Interviewer: What surface does the binder cover? The target is a carbohydrate-binding module family 13 protein from Scleroderma citrinum Foug A, and its partner is a 77-residue minibinder.

Target: MSDPCGLKPGYYYITNRYDQCVGACHSKIVVKGEKTRFCVKKIQGPTCLYQITLDNDYIQHNGSLVNAGHINQLWVIEQWGQVYSVKEAGTDLAWTDPGSAGNPVSHDRQLYLSSLNAALPQQQFKFNKV

Starting binder: QLPLADASEVHQGMDEVLRAAGASDRDKDRFIDRYYEEFMDYIQRVGRTRDPAERRRIMREARRFFRRGAREVLAAQ

The predicted pose of the binder on its target:
Amino acid sequence: MSDPCGLKPGYYYITNRYDQCVGACHSKIVVKGEKTRFCVKKIQGPTCLYQITLDNDYIQHNGSLVNAGHINQLWVIEQWGQVYSVKEAGTDLAWTDPGSAGNPVSHDRQLYLSSLNAALPQQQFKFNKV
Amino acid sequence: QLPLADASEVHQGMDEVLRAAGASDRDKDRFIDRYYEEFMDYIQRVGRTRDPAERRRIMREARRFFRRGAREVLAAQ
């Protein structure tokens, strides 16, 4: 019996569902061709709240775009089988990859926030413990 | 207060336009590759708009752009 809030604290390589790496380029959080090590902390409590950092920056958003910066944004990270959704705490807005078909990464694609749709593959991510 | 940063209408509008034009998933990825900067600009503009009338205006502009871009991507096959 799995716990949907069972993502343990630690370091992770994050990918979309097609195993394309999530990383950073000039503070933008992007799908790119290289692994990046994120730090994930679980916030105590009954909810699936997490903090995500890269180096000394928090993973946050600026408008609809996901970036690294100084705002301590909390994320709801919930498991759906072998993938996770990542939502802004207090909203239904989830990490979304603009790319959709798993074609090779030709350039960095910044993640954006949009309403969670459980059937939308662009909102499905894997967290691979380092 | 208005919801922050909900840009789902942009992605949904793009999907609707591309589907209506007969675009495959490969064509959609080609569209994103070719028009990435414009798509992300619409994402950010809609996500920052607090006025429903302004949001509707931006979405009309975006859908016209998606129709034009879809024709160009499909014609290049």

Designer: It covers strands bearing the target's L65, L93 and Y112, along with neighboring loops rich in serine and glycine. The binder's second helix supplies most contacts, joined by its opening loop and first helix. All structures and binding effects here are computed, and only experiments could confirm them.

Interviewer: Each design is compared with its parent, the best so far. How does M40T with I43W fare?

Designer: It ranks far lower. In the parent, the binder's M40 and I43 both rest against target Y112, and M40 also reaches P98 and Q110. Threonine may be too short or tryptophan too bulky, but the mutant cannot be placed reliably, so its contacts are unknown.

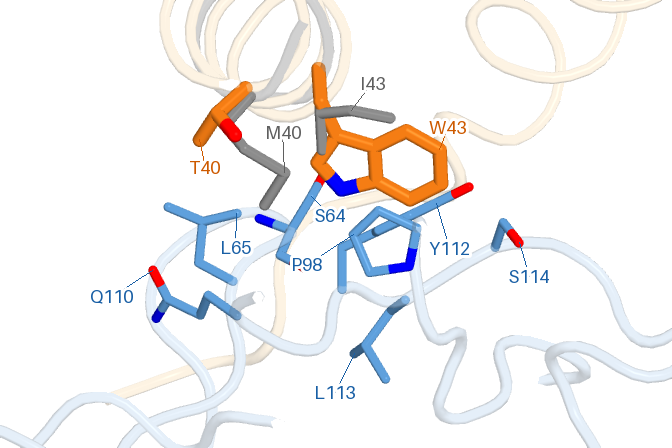
M40T and I43W overlaid on the parent's pose near target P98, Q110 and Y112, with old side chains gray, new ones orange and target residues blue. In every panel, a dashed line is a polar contact in that particular model; the text counts only contacts that most of the models share.

Interviewer: What about D33W with I43V?

Designer: That pair is expected to hurt badly. Binder D33 hydrogen-bonds to target S106, while I43 meets Y112. A large ring could disrupt the polar contact and valine could loosen the nonpolar one, though no dependable complex emerges to show either.

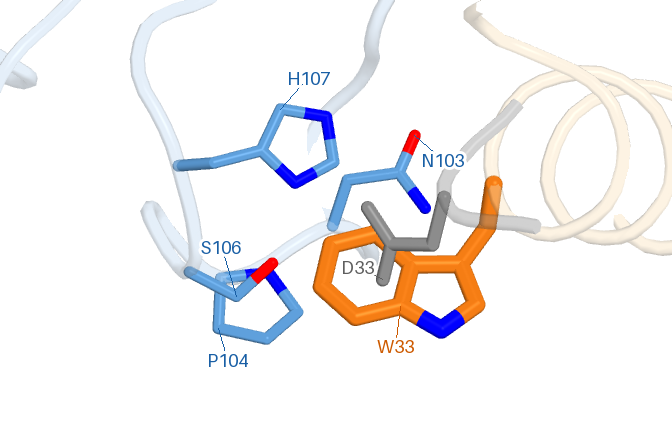
D33W beside target N103, S106 and H107.

Interviewer: And A7N with D29E?

Designer: It ranks about level, so the parent stays. Where alanine only grazes the target, binder N7 hydrogen-bonds to S64, S114 and the L113 backbone. The longer E29, however, gives up the aspartate's hydrogen bonds to target S100, A101 and N103, and simply leans on N103. Gain and loss may cancel.

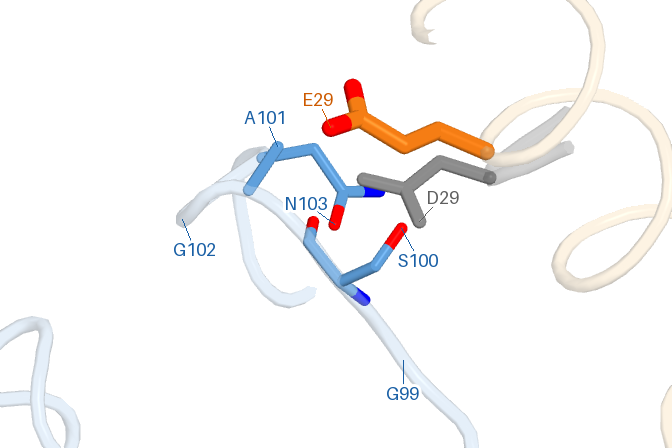
D29E by target S100, A101 and N103.

Interviewer: What happens with D6V and M40T?

Designer: The design is predicted to bind much more weakly, and its position is uncertain. Valine cannot reproduce the side-chain hydrogen bond from binder D6 to target S115, and threonine lacks methionine's reach toward Y112. Either could be responsible.

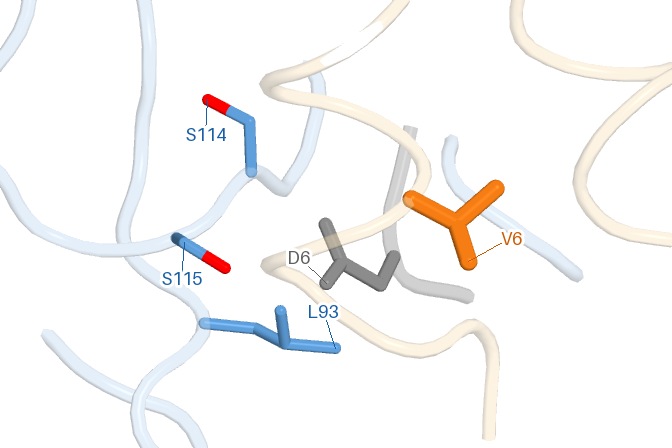
D6V overlaid on the parent's pose, near target L93, S114 and S115.

Interviewer: How about A5Q and S8N?

Designer: They rank far lower. Binder position 5 loses a faint contact with target L93, while N8 skims S114 and S115 much as serine does. Such small contact changes don't explain so large a drop.

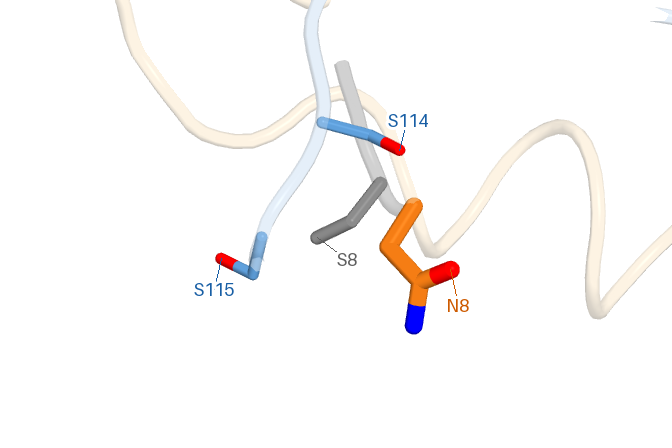
S8N next to target S114 and S115.

Interviewer: And A5L with F39L?

Designer: Much weaker binding is predicted, with no trustworthy placement. The ring of binder F39 lies against target P98 and Y112, and leucine may cover them less well. The extra bulk at binder position 5, near target L93, could also contribute.

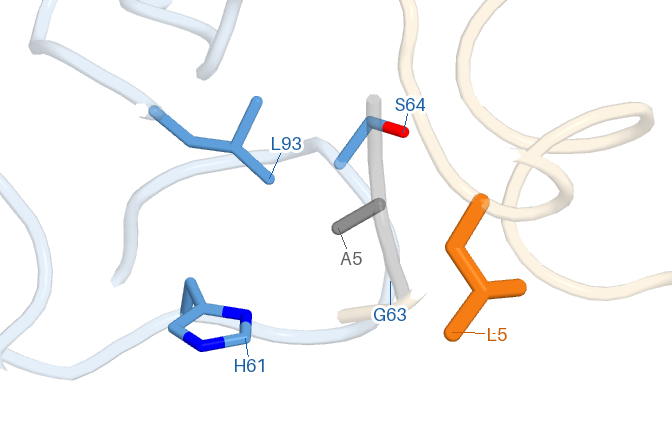
A5L among target H61, G63, S64 and L93.

Interviewer: What do D6S and D33F do?

Designer: They are expected to hurt greatly. Both binder aspartates hydrogen-bond to target serines, D6 to S115 and D33 to S106. Carboxylates accept such bonds well, whereas serine is shorter and phenylalanine has no polar group. That is an inference, since the mutant's arrangement is unresolved.

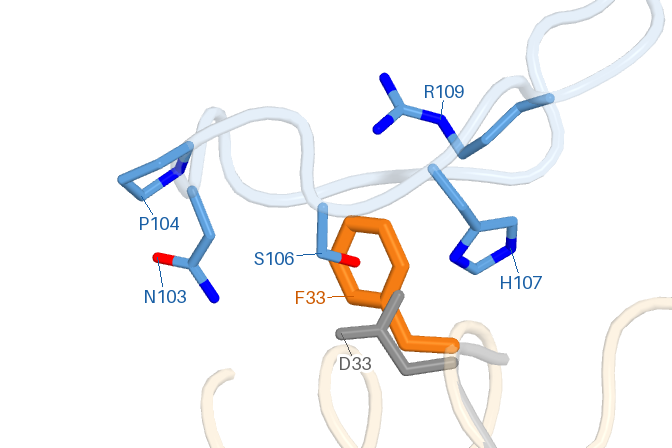
D33F overlaid on the parent's pose, near target S106, H107 and R109.

Interviewer: What about D6N with R48Q?

Designer: This design ranks lower. Binder N6 still sits against target L93 but drops the hydrogen bond to S115, and Q48 loses arginine's bond to N62. Binder Q44 also loses its bonds to the target backbone. New bonds from binder S8 and D25, to target S115 and S100 respectively, apparently don't compensate.

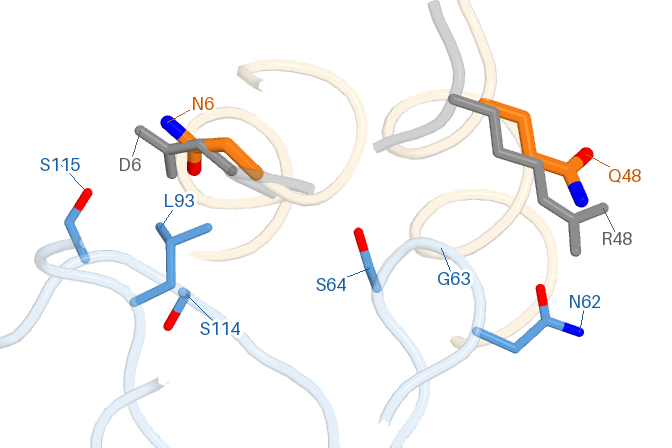
D6N and R48Q with target N62, L93 and S115.

Interviewer: How does A5H with Q12E compare?

Designer: It is predicted to bind more tightly and becomes the parent. Unlike alanine, binder H5 nestles against target H61, G63 and L93 and hydrogen-bonds to E88, while its backbone bonds to S64. This may outweigh the hydrogen bonds lost by binder Q44 and R48. Position 12 has no lasting target contact before or after, but its contribution cannot be separated out.

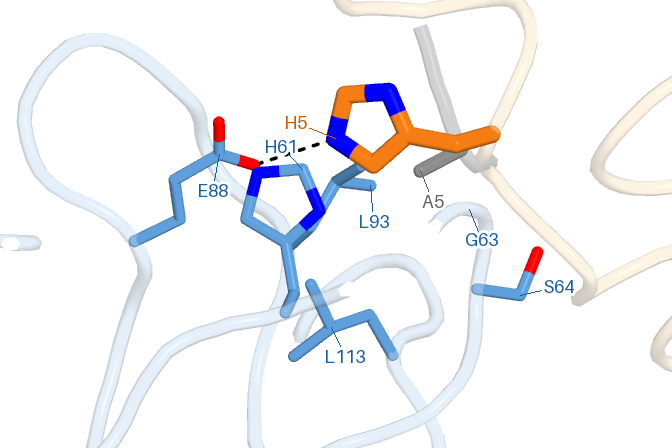
A5H amid target H61, S64, E88 and L93.

Interviewer: From that parent, what about A7L and Y36W?

Designer: They rank far lower, leaving the binding geometry in doubt. Binder A7 now lies against target Y112 and pairs backbones with L113, so leucine may crowd it. Binder Y36 fits against target H107 and R109 and hydrogen-bonds to the Q110 backbone. Tryptophan keeps an aromatic face but changes its shape and lacks the hydroxyl.

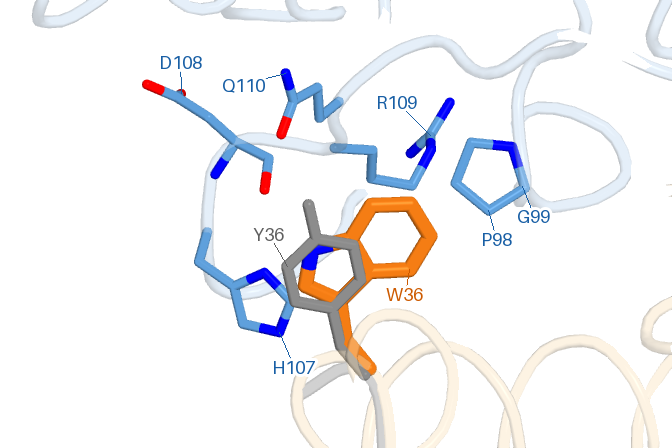
Y36W overlaid on the parent's pose, by target H107, R109 and Q110.

Interviewer: And D6L with Q44L?

Designer: Predicted binding is much weaker. Binder D6 bonds to both the side chain and backbone of target S115, which leucine's side chain cannot do. Binder Q44 rests on target L65, seemingly a reasonable neighbor for leucine, but the new complex is too uncertain to judge that fit.

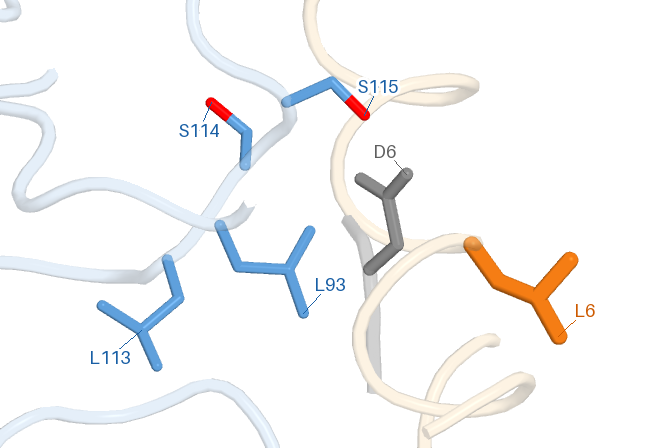
D6L near target L93 and S115.

Interviewer: What comes of D6Q and Y36R?

Designer: Together they are expected to hurt severely, and no reliable fit appears. Glutamine may overshoot the spacing that binder D6 keeps with target S115. Arginine replaces the Y36 ring with a positive charge, which target R109 could repel.

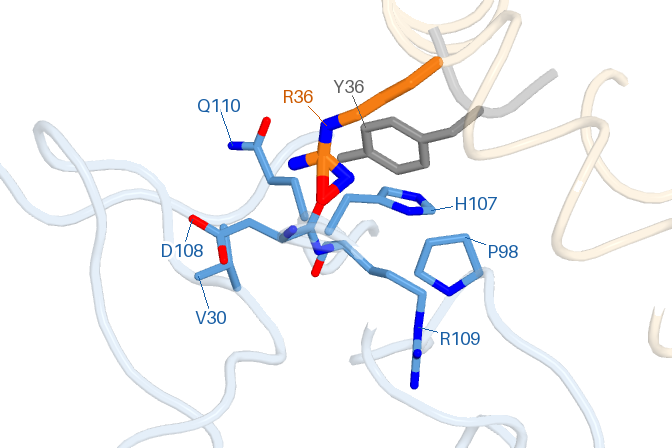
Y36R alongside target H107, D108, R109 and Q110.

Interviewer: How about H5F with F65L?

Designer: It ranks higher, and both mutations carry forward. Binder F5 only brushes target S64, giving up histidine's contacts, including the E88 bond. Meanwhile binder L4 settles against target G63 and S64, and binder H11 reaches L120, so the opening loop may sit better overall. Binder position 65, in the third helix, has no persistent target contact either way, though it could act through the fold.

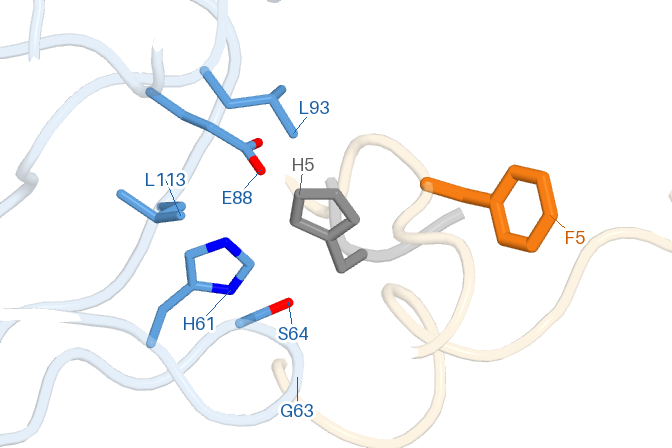
H5F with target H61, S64, E88 and L93.

Interviewer: What do Q1S and I32Q do to this parent?

Designer: The design is predicted to bind more weakly. Binder Q1 hydrogen-bonds to target H61 and touches I71, and the shorter serine does neither. Q32 turns isoleucine's glancing contact with target P98 into a bond to its backbone, but binder D29 loses its bond to the S100 backbone. The added bond apparently falls short of what is lost.

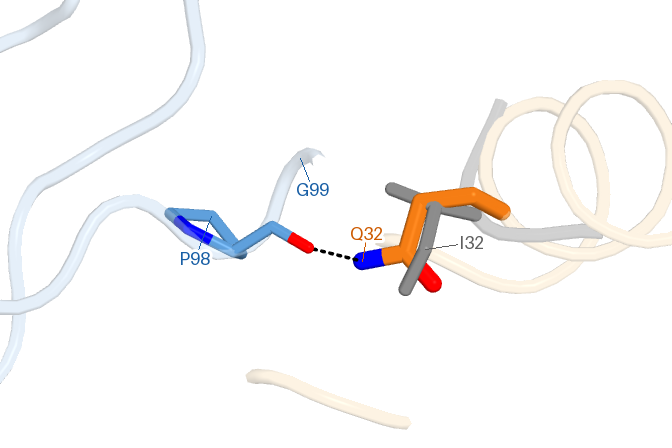
I32Q beside target P98 and G99.

Interviewer: And F5H with D27L?

Designer: That ranks lower. Binder H5 regains its bonds to target E88 and S64, but neighboring L4 comes away from target G63, S64 and L93. Position 27 has no stable target contact in either form. Losing the leucine's fit may cost more than histidine returns.

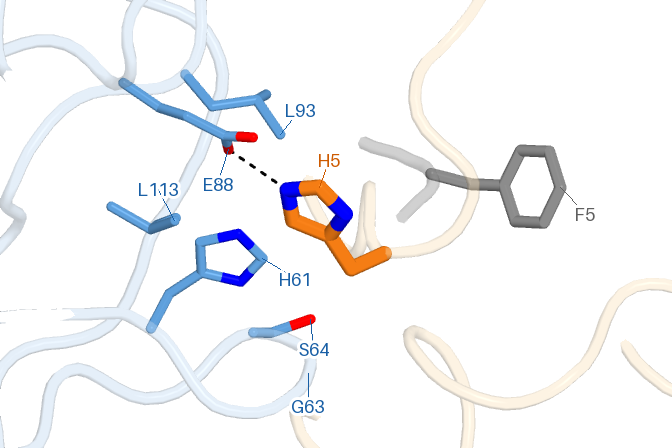
F5H near target H61, G63, S64 and E88.

Interviewer: What if F5H comes with K28M?

Designer: This pair is also expected to hurt. Lysine and methionine both just graze target S100, while binder H5 again bonds to target E88 and L4 loses the same contacts. The repetition suggests that histidine competes with L4 for this patch, although neither design changes position 5 alone.

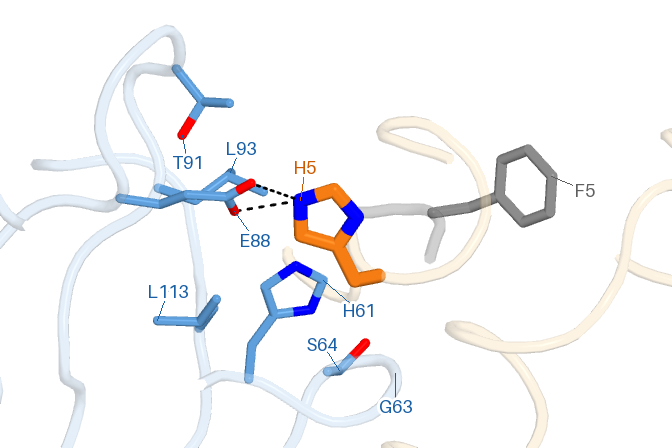
F5H with the parent overlaid on the new pose, near target S64, E88 and L93.

Interviewer: How do D6S and Q44R fare?

Designer: They rank far lower. Binder S6 loses the hydrogen bonds to target S115. R44 still touches target L65 but lacks glutamine's bonds to the N62 and S64 backbone, and binder L4 loses contacts too. Polarity alone seems insufficient without the appropriate length and geometry.

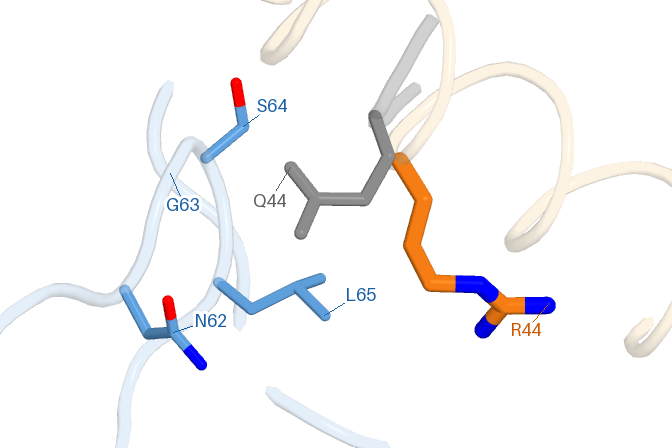
Q44R by target N62, G63, S64 and L65.

Interviewer: And K28P with Y36E?

Designer: The design is predicted to bind much more weakly. Binder E36 only skims target H107 through Q110, losing tyrosine's close fit and its bond to the backbone. Position 28 keeps a marginal contact with target S100, but proline could also distort the binder's helix.

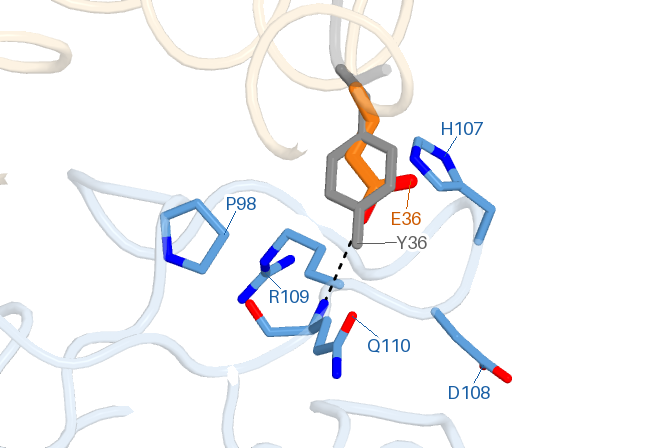
Y36E next to target H107, D108, R109 and Q110.

Interviewer: Which design is best overall?

Designer: The one from H5F with F65L. It ranks higher than the starting binder and differs from it by A5F, Q12E and F65L.

Final binder: QLPLFDASEVHEGMDEVLRAAGASDRDKDRFIDRYYEEFMDYIQRVGRTRDPAERRRIMREARRLFRRGAREVLAAQ

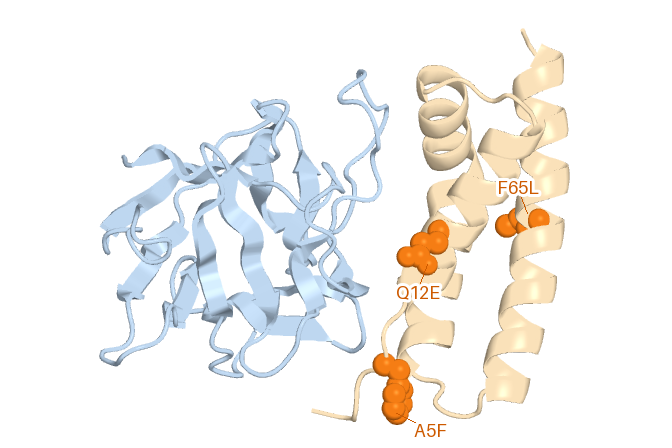
The whole final complex, with the target pale blue, the binder pale orange and side chains that differ from the start as orange spheres.

Interviewer: So what does this target want from a binder?

Designer: The predictions favor nonpolar side chains around target Y112, supplied by binder F39, M40 and I43, with H11 adding a hydrogen bond. They favor tyrosine at binder position 36, offering a ring to target H107 and R109 and a hydroxyl to the Q110 backbone.

Around that center, they favor closely matched polar groups: binder D6 for target S115, D29 for S100 and N103, Q44 for the N62 and S64 backbone, R48 for N62, and Q1 for H61. In the binder's opening loop, the preferred arrangement has phenylalanine at position 5 while L4 covers target G63, S64 and L93.

Because mutations come in pairs, individual blame stays tentative. Still, every design that replaces binder D6, D33, Y36, F39, M40, I43 or Q44 ranks lower. The predictions argue against resizing the residues around target Y112, swapping those aspartates even for other polar residues, or adding a hydrogen bond at the expense of a neighbor's fit.